# Designing a minibinder against a FixJ family response regulator

A loop proline, flanked by a lysine and a phenylalanine, is the landmark of this site on a FixJ family two-component response regulator from Pseudomonas. Beside it lies a helical surface of mostly small and nonpolar side chains. The binder has 64 residues and sets two helices against the site.

Target: MSNTAIISIIEDDESVRVALDGLLRANGYHVRTYASALDFLSSTGPGQTTCLISDIKMPGMSGIQMHHELSALGIDIPIIFISGYPGVPPRSRAGATEPVAFFPKPFNCAELIACVESVLKRLA

Starting binder: SSDDEEREREIEELREGADAFLDSFQEYIDELAEAGEEELAAKYKENLKEDKELFERVFERLRR

In silico complex, binder last:
Amino acid sequence: MSNTAIISIIEDDESVRVALDGLLRANGYHVRTYASALDFLSSTGPGQTTCLISDIKMPGMSGIQMHHELSALGIDIPIIFISGYPGVPPRSRAGATEPVAFFPKPFNCAELIACVESVLKRLA
Amino acid sequence: SSDDEEREREIEELREGADAFLDSFQEYIDELAEAGEEELAAKYKENLKEDKELFERVFERLRR
């Protein structure tokens, strides 16, 4: 049983990664950041993360591919996707669960935080 | 005093990251307006305004 929720941010853009990390920490969350999906998957992150925030389009492995890999490993972490342009995220075809939400850039940060709060309250 | 130096460095790093993050939103909005996507640009401009206000509230708390 975890008494400490960890929010993991997967984002290759350093400014986005730094801004979201600082914002979530200022709101009282424990945060881990990763510059790529591969870095996250090769770390202890999949076993520690309560909620994921991930960019969809990233070099190497996309956030969608990462979500499929987690599902294939039997790891079911609620995921919130962010993207650089307006659009509908592709539906998963590999049996992965639907993402909690999709936030195209330029997104409203307060709405993103509220979404994280909602996820964590459901899991408590 | 090293705790104060670390705190100040963290605040400055957050300020720099937030500024770059928000500037990237502004740049995209400007591109939309240039492309004639006025309604979409206006929608995102409201998000950016609220985001700027949110980060300023965070910085005010940290500086006090």
């Amino acid at each position: 049983m975890s008494n400490t929720a960890i929010i993991s941010i997967i984002e290759d853009d350093e400014s986005v990664r730094v801004a979201l990390d600082g914002l979530l920490r200022a709101n009282g969350y424990h945060v881990r950041t990763y510059a790529s999906a591969l870095d996250f998957l090769s770390s202890t992150g999949p076993g520690q993360t309560t909620c994921l925030i991930s960019d969809i389009k990233m070099p190497g492995m996309s956030g969608i591919q990462m979500h499929h890999e987690l599902s294939a490993l039997g790891i079911d972490i609620p995921i919130i996707f962010i993207s650089g342009y307006p659009g509908v995220p592709p539906r998963s075809r590999a049996g992965a669960t639907e993402p909690v939400a999709f936030f195209p850039k330029p997104f409203n940060c307060a709405e993103l935080i509220a979404c994280v709060e909602s996820v964590l309250k459901r899991l408590a | 005093s090293s705790d104060d130096e670390e705190r100040e460095r963290e605040i400055e790093e957050l300020r720099e990251g937030a500024d770059a993050f928000l500037d990237s939103f502004q740049e995209y909005i400007d591109e939309l307006a240039e492309a004639g996507e006025e309604e979409l640009a206006a929608k995102y401009k409201e998000n950016l305004k609220e985001d700027k206000e949110l980060f300023e509230r965070v910085f005010e708390r940290l500086r006090r």

Every structure here, and every verdict on binding, comes from computation rather than measurement. Each variant is built on the baseline, the best design up to that point, and is compared with it.

## E13Q, A18S and N47Q

Q: On the binder's first helix, E13 grazes target V18 and A18 grazes target A19. On the second, N47 hydrogen-bonds to the backbone of target P106 and rests against F107 and N108. Can the E13Q, A18S, N47Q variant out-bind the baseline?

A: No, it is predicted to fall far short, with no reliable bound structure. The longer glutamine may misplace the hydrogen bond from position 47, but the three changes cannot be separated.

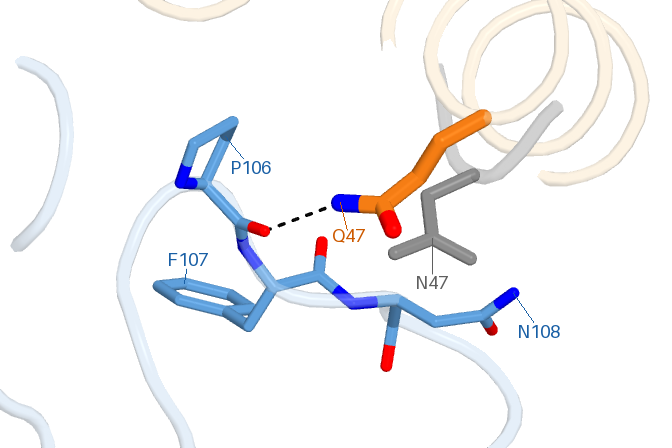
N47Q beside target P106, F107 and N108, with the old side chain gray, the new one orange and target residues blue. The close-ups each come from a single predicted structure, whose polar contacts are dashed; only those that persist from model to model count as bonds in the text.

## G17Y, Y28V and F55Q

Q: Binder G17 skims target S15, V18 and A19, Y28 leans on target Y85 and P106, and F55 covers target A19 and L23. Do G17Y, Y28V and F55Q together weaken or strengthen association?

A: They greatly weaken predicted association, leaving the binder's placement uncertain. Tyrosine may not fit where glycine sat, and glutamine puts a polar group on nonpolar surface. Either could contribute.

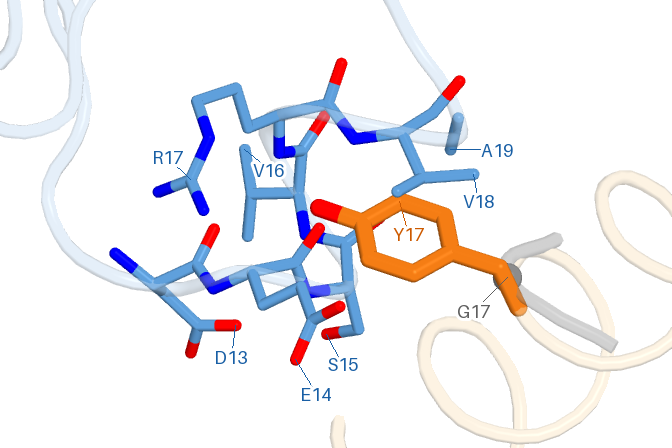
G17Y near target S15, V18 and A19, with the variant laid onto the earlier design's pose.

## E13Y, A18E and D51P

Q: Binder E13 and A18 make only glancing contacts, whereas D51, on the second helix, meets target N108 and C109 and hydrogen-bonds to the C109 backbone. Do E13Y, A18E and D51P compromise recognition of the target?

A: Yes, predicted recognition is severely compromised, and no convincing complex emerges. Proline cannot make that hydrogen bond and tends to disrupt helices, so it is a plausible, unconfirmed cause.

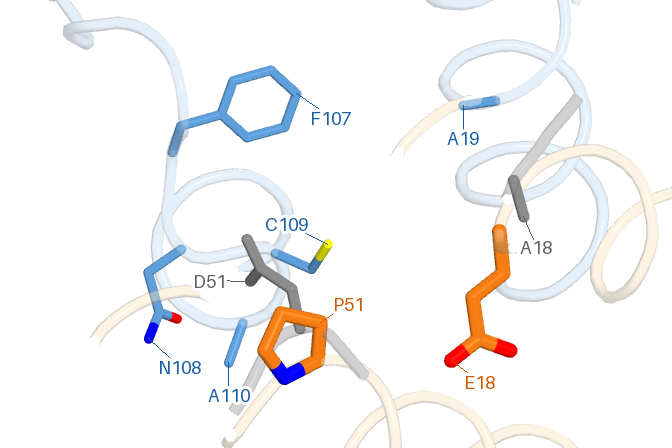
D51P and A18E with target A19, N108 and C109.

## F55Q

Q: Binder F55 lays its ring from the second helix over target A19 and L23. Can F55Q, made alone, out-bind the baseline?

A: No, its predicted binding is far poorer, with no dependable placement. This nonpolar patch probably needs a hydrophobic cover. The change would be enough to account for the earlier loss with G17Y and Y28V.

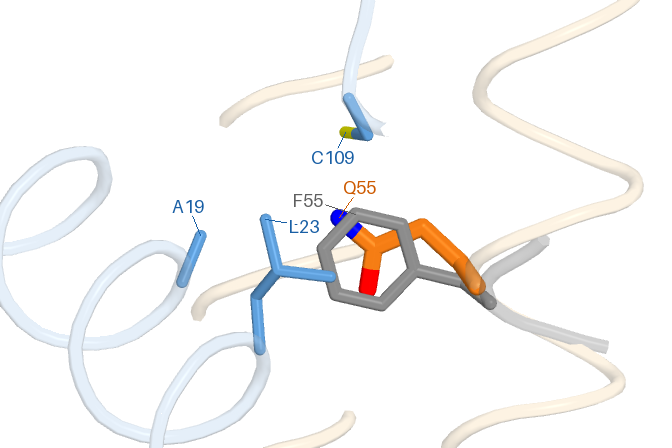
F55Q facing target A19, L23 and C109.

## Y28T

Q: Binder Y28, on the first helix, touches target Y85 and P106. Does Y28T weaken or strengthen association?

A: It strengthens the computed association and becomes the baseline. Threonine keeps the P106 contact and gives up Y85. The ring is evidently dispensable and may fit awkwardly beside the loop, though the contacts alone do not explain the gain.

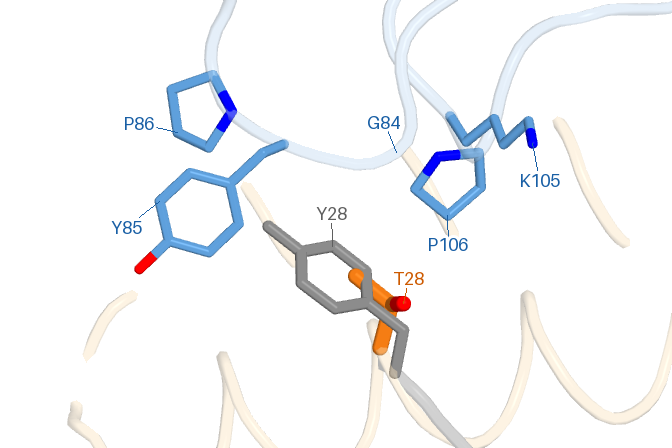
Y28T near target Y85 and P106.

## F21Y

Q: Binder F21 reaches from the first helix to target V16, A19, F107 and C109. Does F21Y compromise recognition?

A: Yes, predicted recognition drops sharply, and the bound arrangement becomes uncertain. The added hydroxyl probably finds neither room nor a good hydrogen-bonding partner in this largely nonpolar hollow.

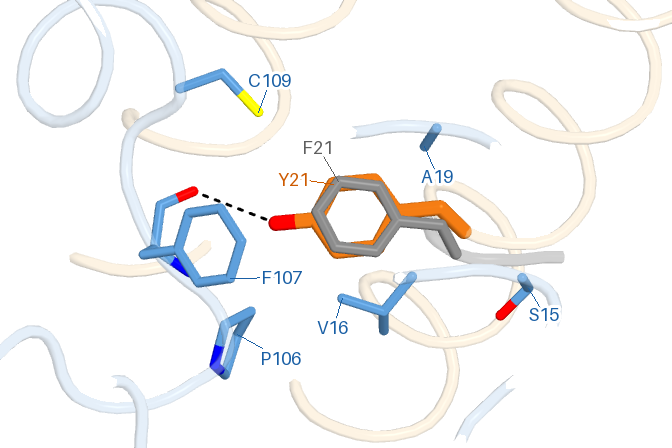
F21Y among target V16, A19, F107 and C109.

## E13R

Q: Binder E13 just brushes target V18. Can the E13R variant out-bind the baseline?

A: No, the prediction is a tie, so the baseline stands. Arginine lies against V18 and forms a salt bridge with target E14, while binder L54 loses target A110. An exposed salt bridge may add little because water competes for both charges.

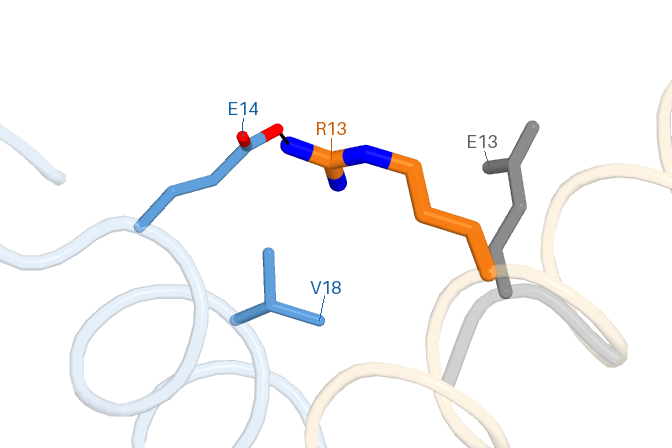
E13R beside target E14 and V18.

## T28K

Q: Binder T28 sits against target P106. Does T28K weaken or strengthen association?

A: It does neither in the prediction and is not kept. Lysine retains P106 and hydrogen-bonds to the backbone of target G84. Its flexibility may let it fit here, while the cost of ordering it offsets the new bond.

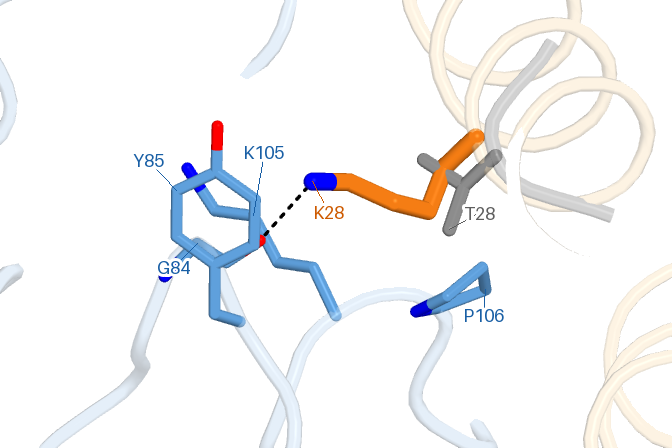
T28K near target G84 and P106.

## F55L

Q: Binder F55 spans target A19 and L23. Does F55L compromise recognition?

A: Yes, computed recognition suffers badly. Leucine loses A19 and hardly reaches L23, and new contacts from binder F21 to target S15 and binder Y44 to target P86 do not compensate. Together with F55Q, this suggests that the patch needs the ring's size as well as its hydrophobicity.

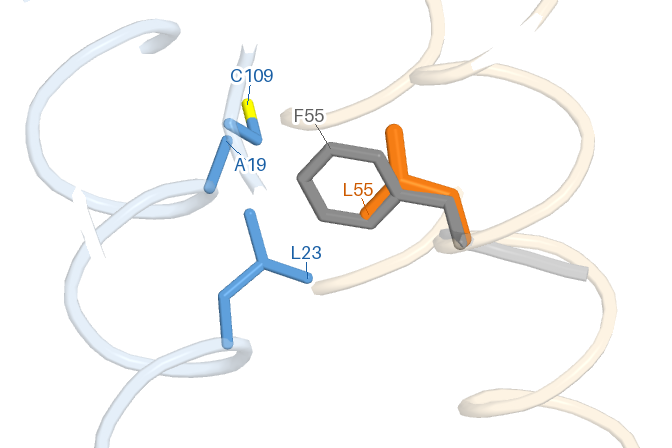
F55L facing target A19, L23 and C109.

## N47L

Q: Binder N47 hydrogen-bonds to the target's P106 backbone and lies along F107 and N108. Can N47L out-bind the baseline?

A: No, it is expected to bind far more weakly. Leucine still meets F107 and N108 but cannot make the hydrogen bond, probably leaving a backbone carbonyl covered and unpaired. The earlier loss with N47Q would also fit a need for asparagine's exact reach.

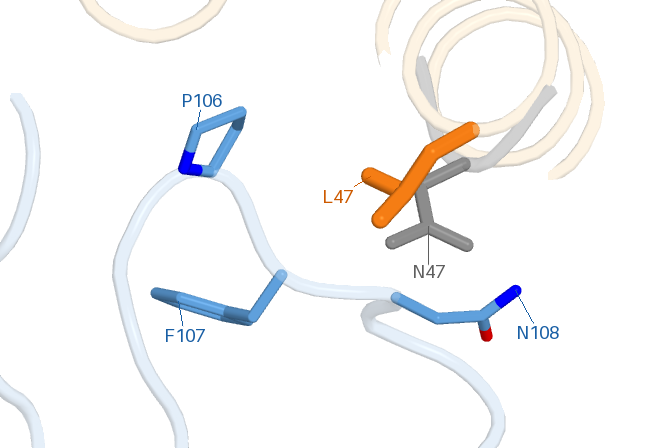
N47L against target P106, F107 and N108.

## I29L

Q: Binder I29, on the first helix, lightly touches target P106 in this baseline. Does I29L weaken or strengthen association?

A: It weakens predicted association. Leucine meets P106 more fully and binder Y44 gains target P86, but binder L54 loses target A110. The altered branching may shift how the helices sit, though these contacts give no clear explanation.

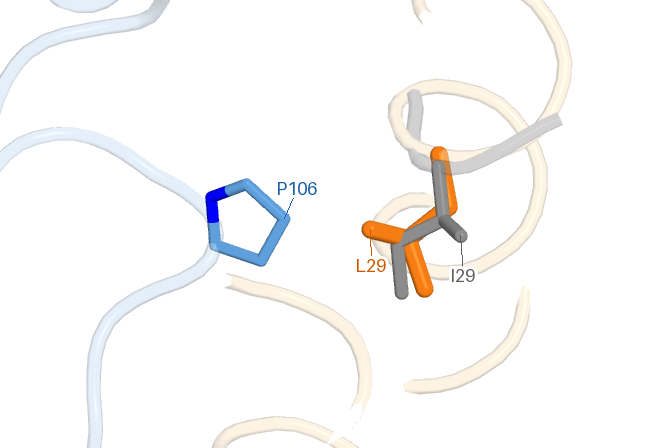
I29L beside target P106.

## E13R, F21M and S24E

Q: Along the binder's first helix, E13 skims target V18, F21 contacts target V16, A19, F107 and C109, and S24 has no lasting partner. Do E13R, F21M and S24E compromise recognition?

A: No, predicted recognition improves, and all three enter the baseline. R13 rests on V18. M21 keeps V16 and A19, adds target S15, and leaves F107 and C109. E24 lands near the like-charged target D13.

Flexible methionine may suit the helical surface better than a rigid ring. E13R alone was neutral, which hints at the other changes or their combination, but neither is isolated.

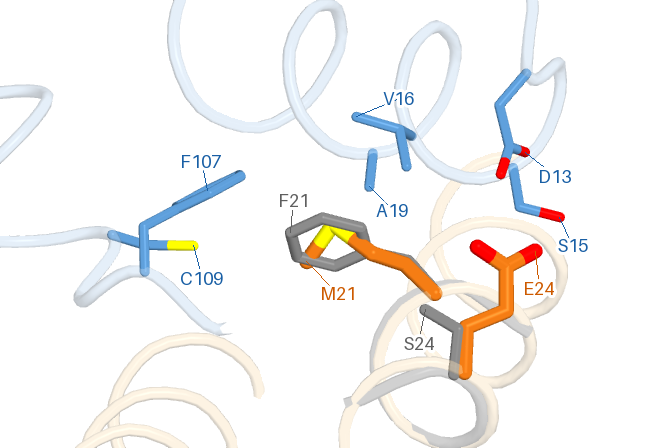
F21M and S24E near target D13, S15, V16 and A19.

## T28V, I29M and L40I

Q: Binder T28 and I29 both contact target P106, while L40, on the second helix, grazes target Y85. Can the T28V, I29M, L40I variant out-bind the baseline?

A: No, it trails far behind in predicted binding. V28 keeps P106, M29 only brushes it, and I40 has no persistent target contact. Binder E24 gains a salt bridge with target K105, while M21 loses target S15. A looser fit around the proline may matter, but no single change can be blamed.

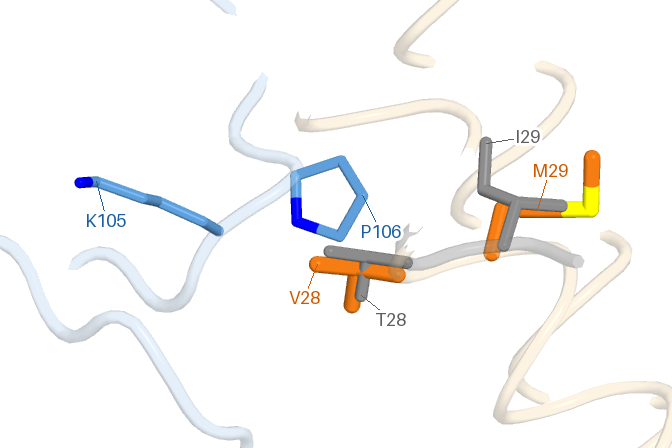
T28V and I29M beside target K105 and P106.

## R61K

Q: Binder R61, near the end of the second helix, hydrogen-bonds to the backbone of target A26. Does R61K weaken or strengthen association?

A: Neither, as modelled, and R61 stays. Lysine loses the bond and makes only faint contact with A26, suggesting that this peripheral bond contributes little.

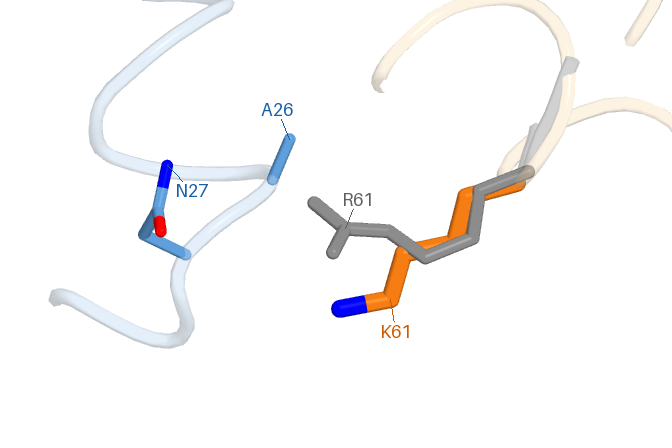
R61K near target A26 and N27.

## M21I

Q: Binder M21 lies across target S15, V16 and A19. Does M21I compromise recognition?

A: Yes, predicted recognition is compromised. Isoleucine keeps V16 and A19 but loses S15. Binder R13 also leaves target V18, and I29 leaves target P106. Branching close to the backbone may displace the first helix at a position that, as F21Y suggests, is sensitive to shape.

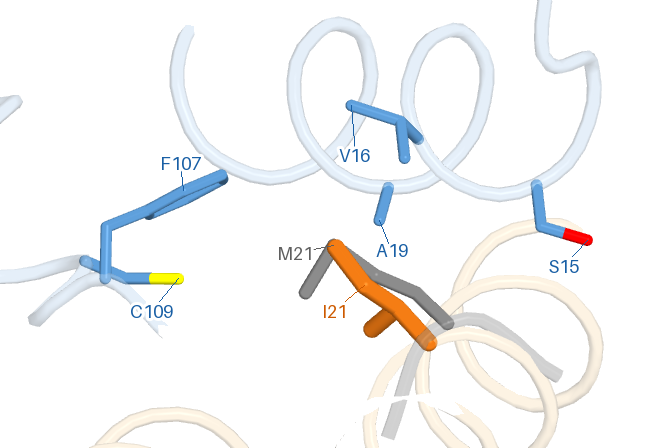
M21I against target S15, V16 and A19.

## L14F

Q: Binder L14, on the first helix, contacts target A19 and G22. Can the L14F variant out-bind the baseline?

A: Yes, it is predicted to, and it becomes the baseline. Phenylalanine keeps both contacts and extends to target L23, while binder F55 gains target C109. Glycine has no side chain, so G22 probably leaves a flat space that suits a ring.

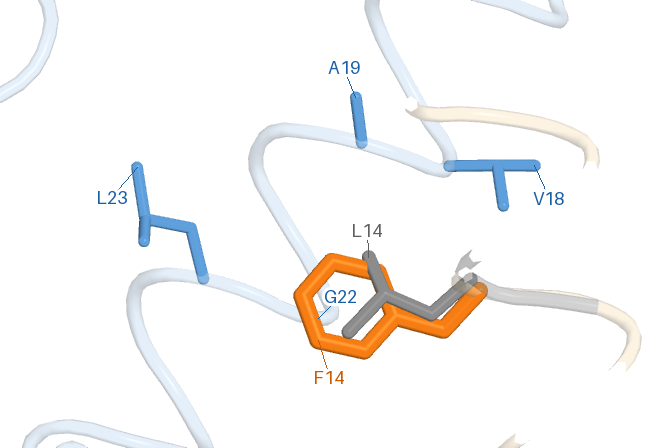
L14F over target A19, G22 and L23.

## E50R

Q: Binder E50, on the second helix, hydrogen-bonds to target N108. Does E50R weaken or strengthen association?

A: Computed association is about the same, and E50 is retained. Arginine loses the bond and merely skims N108. The position is probably exposed enough to accept either charge.

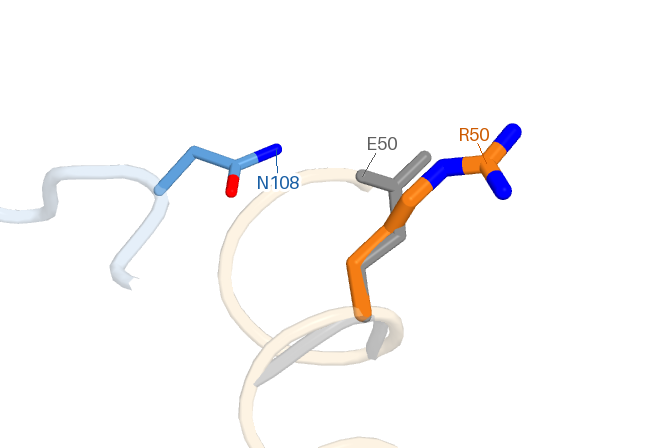
E50R beside target N108.

## E24K

Q: Binder E24 sits close to target D13, another negative charge. Does E24K compromise recognition?

A: No, predicted recognition is essentially unaffected, and E24 stays. Lysine lies against D13, forms a salt bridge with it and hydrogen-bonds to target S15. These favorable-looking contacts bring no clear gain, perhaps because water screens charges at this edge.

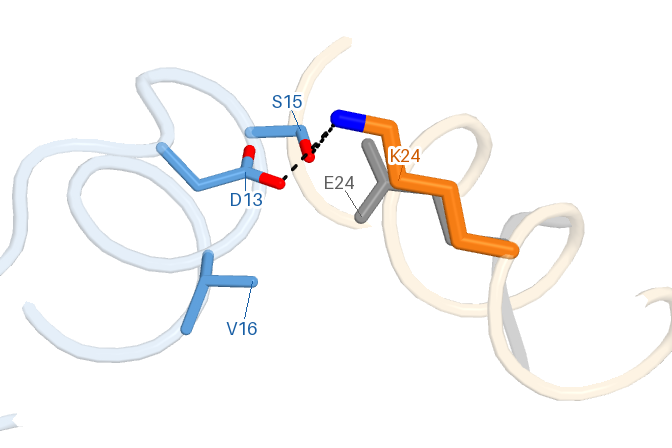
E24K near target D13 and S15.

## V58Y

Q: Binder V58, on the second helix, lightly touches target L23 and A26. Can the V58Y variant out-bind the baseline?

A: No, it falls short in the prediction. Tyrosine presses against L23, A26 and target N27 and hydrogen-bonds to N27, while binder R61 loses its bond to A26. Since R61K loses that bond harmlessly, crowding by the ring seems the likelier cause.

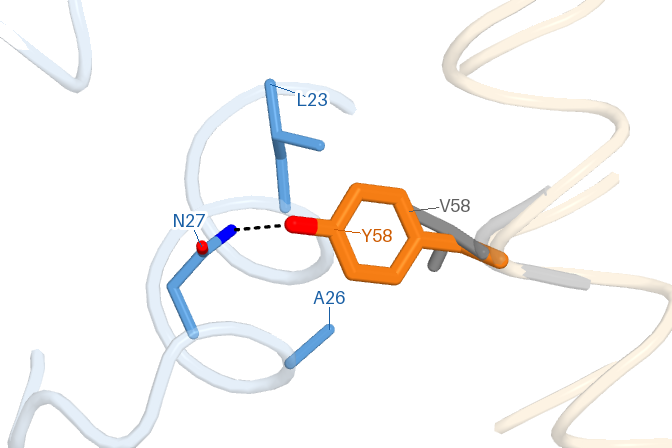
V58Y against target L23, A26 and N27.

## The final design

The best design is the L14F variant, which also carries E13R, F21M, S24E and Y28T. It is predicted to bind far better than the starting design, with a confidently modelled interface.

Final binder: SSDDEEREREIERFREGADAMLDEFQETIDELAEAGEEELAAKYKENLKEDKELFERVFERLRR

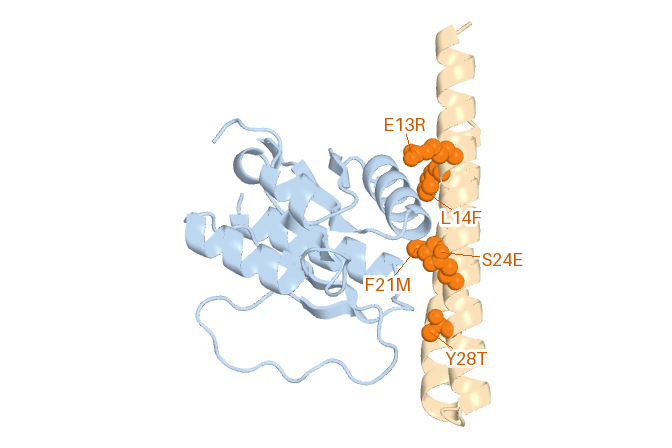
The whole final complex, with the target pale blue, the binder pale orange and side chains that differ from the start as orange spheres.

## What this target wants from a binder

On the target's helical surface, the predictions favor well-fitted hydrophobic side chains. Phenylalanine at binder position 14 covers target A19, G22 and L23, and phenylalanine at 55 covers L23 and C109, where a smaller or polar replacement is very costly. Binder position 21, over target S15, V16 and A19, accommodates methionine or phenylalanine; avoid tyrosine and isoleucine there.

At the target's P106 loop, the predictions favor keeping binder N47 and its backbone hydrogen bond. They prefer isoleucine to leucine at binder position 29, and threonine to tyrosine at 28, where lysine also serves. Binder D51 bonds to the target's C109 backbone and looks worth preserving, although it is never changed alone. Binder F25 and Y44 at the loop and L54 by target C109 also form part of the interface, but their preferences are untested.

Binder positions 13, 24 and 50 tolerate either charge, and 61 accepts lysine. Added salt bridges at these edges bring no predicted gain on their own, and tyrosine at binder position 58 does worse despite touching more of the target. The predictions favor close nonpolar fit and hydrogen bonds to the loop's backbone over simply adding contacts.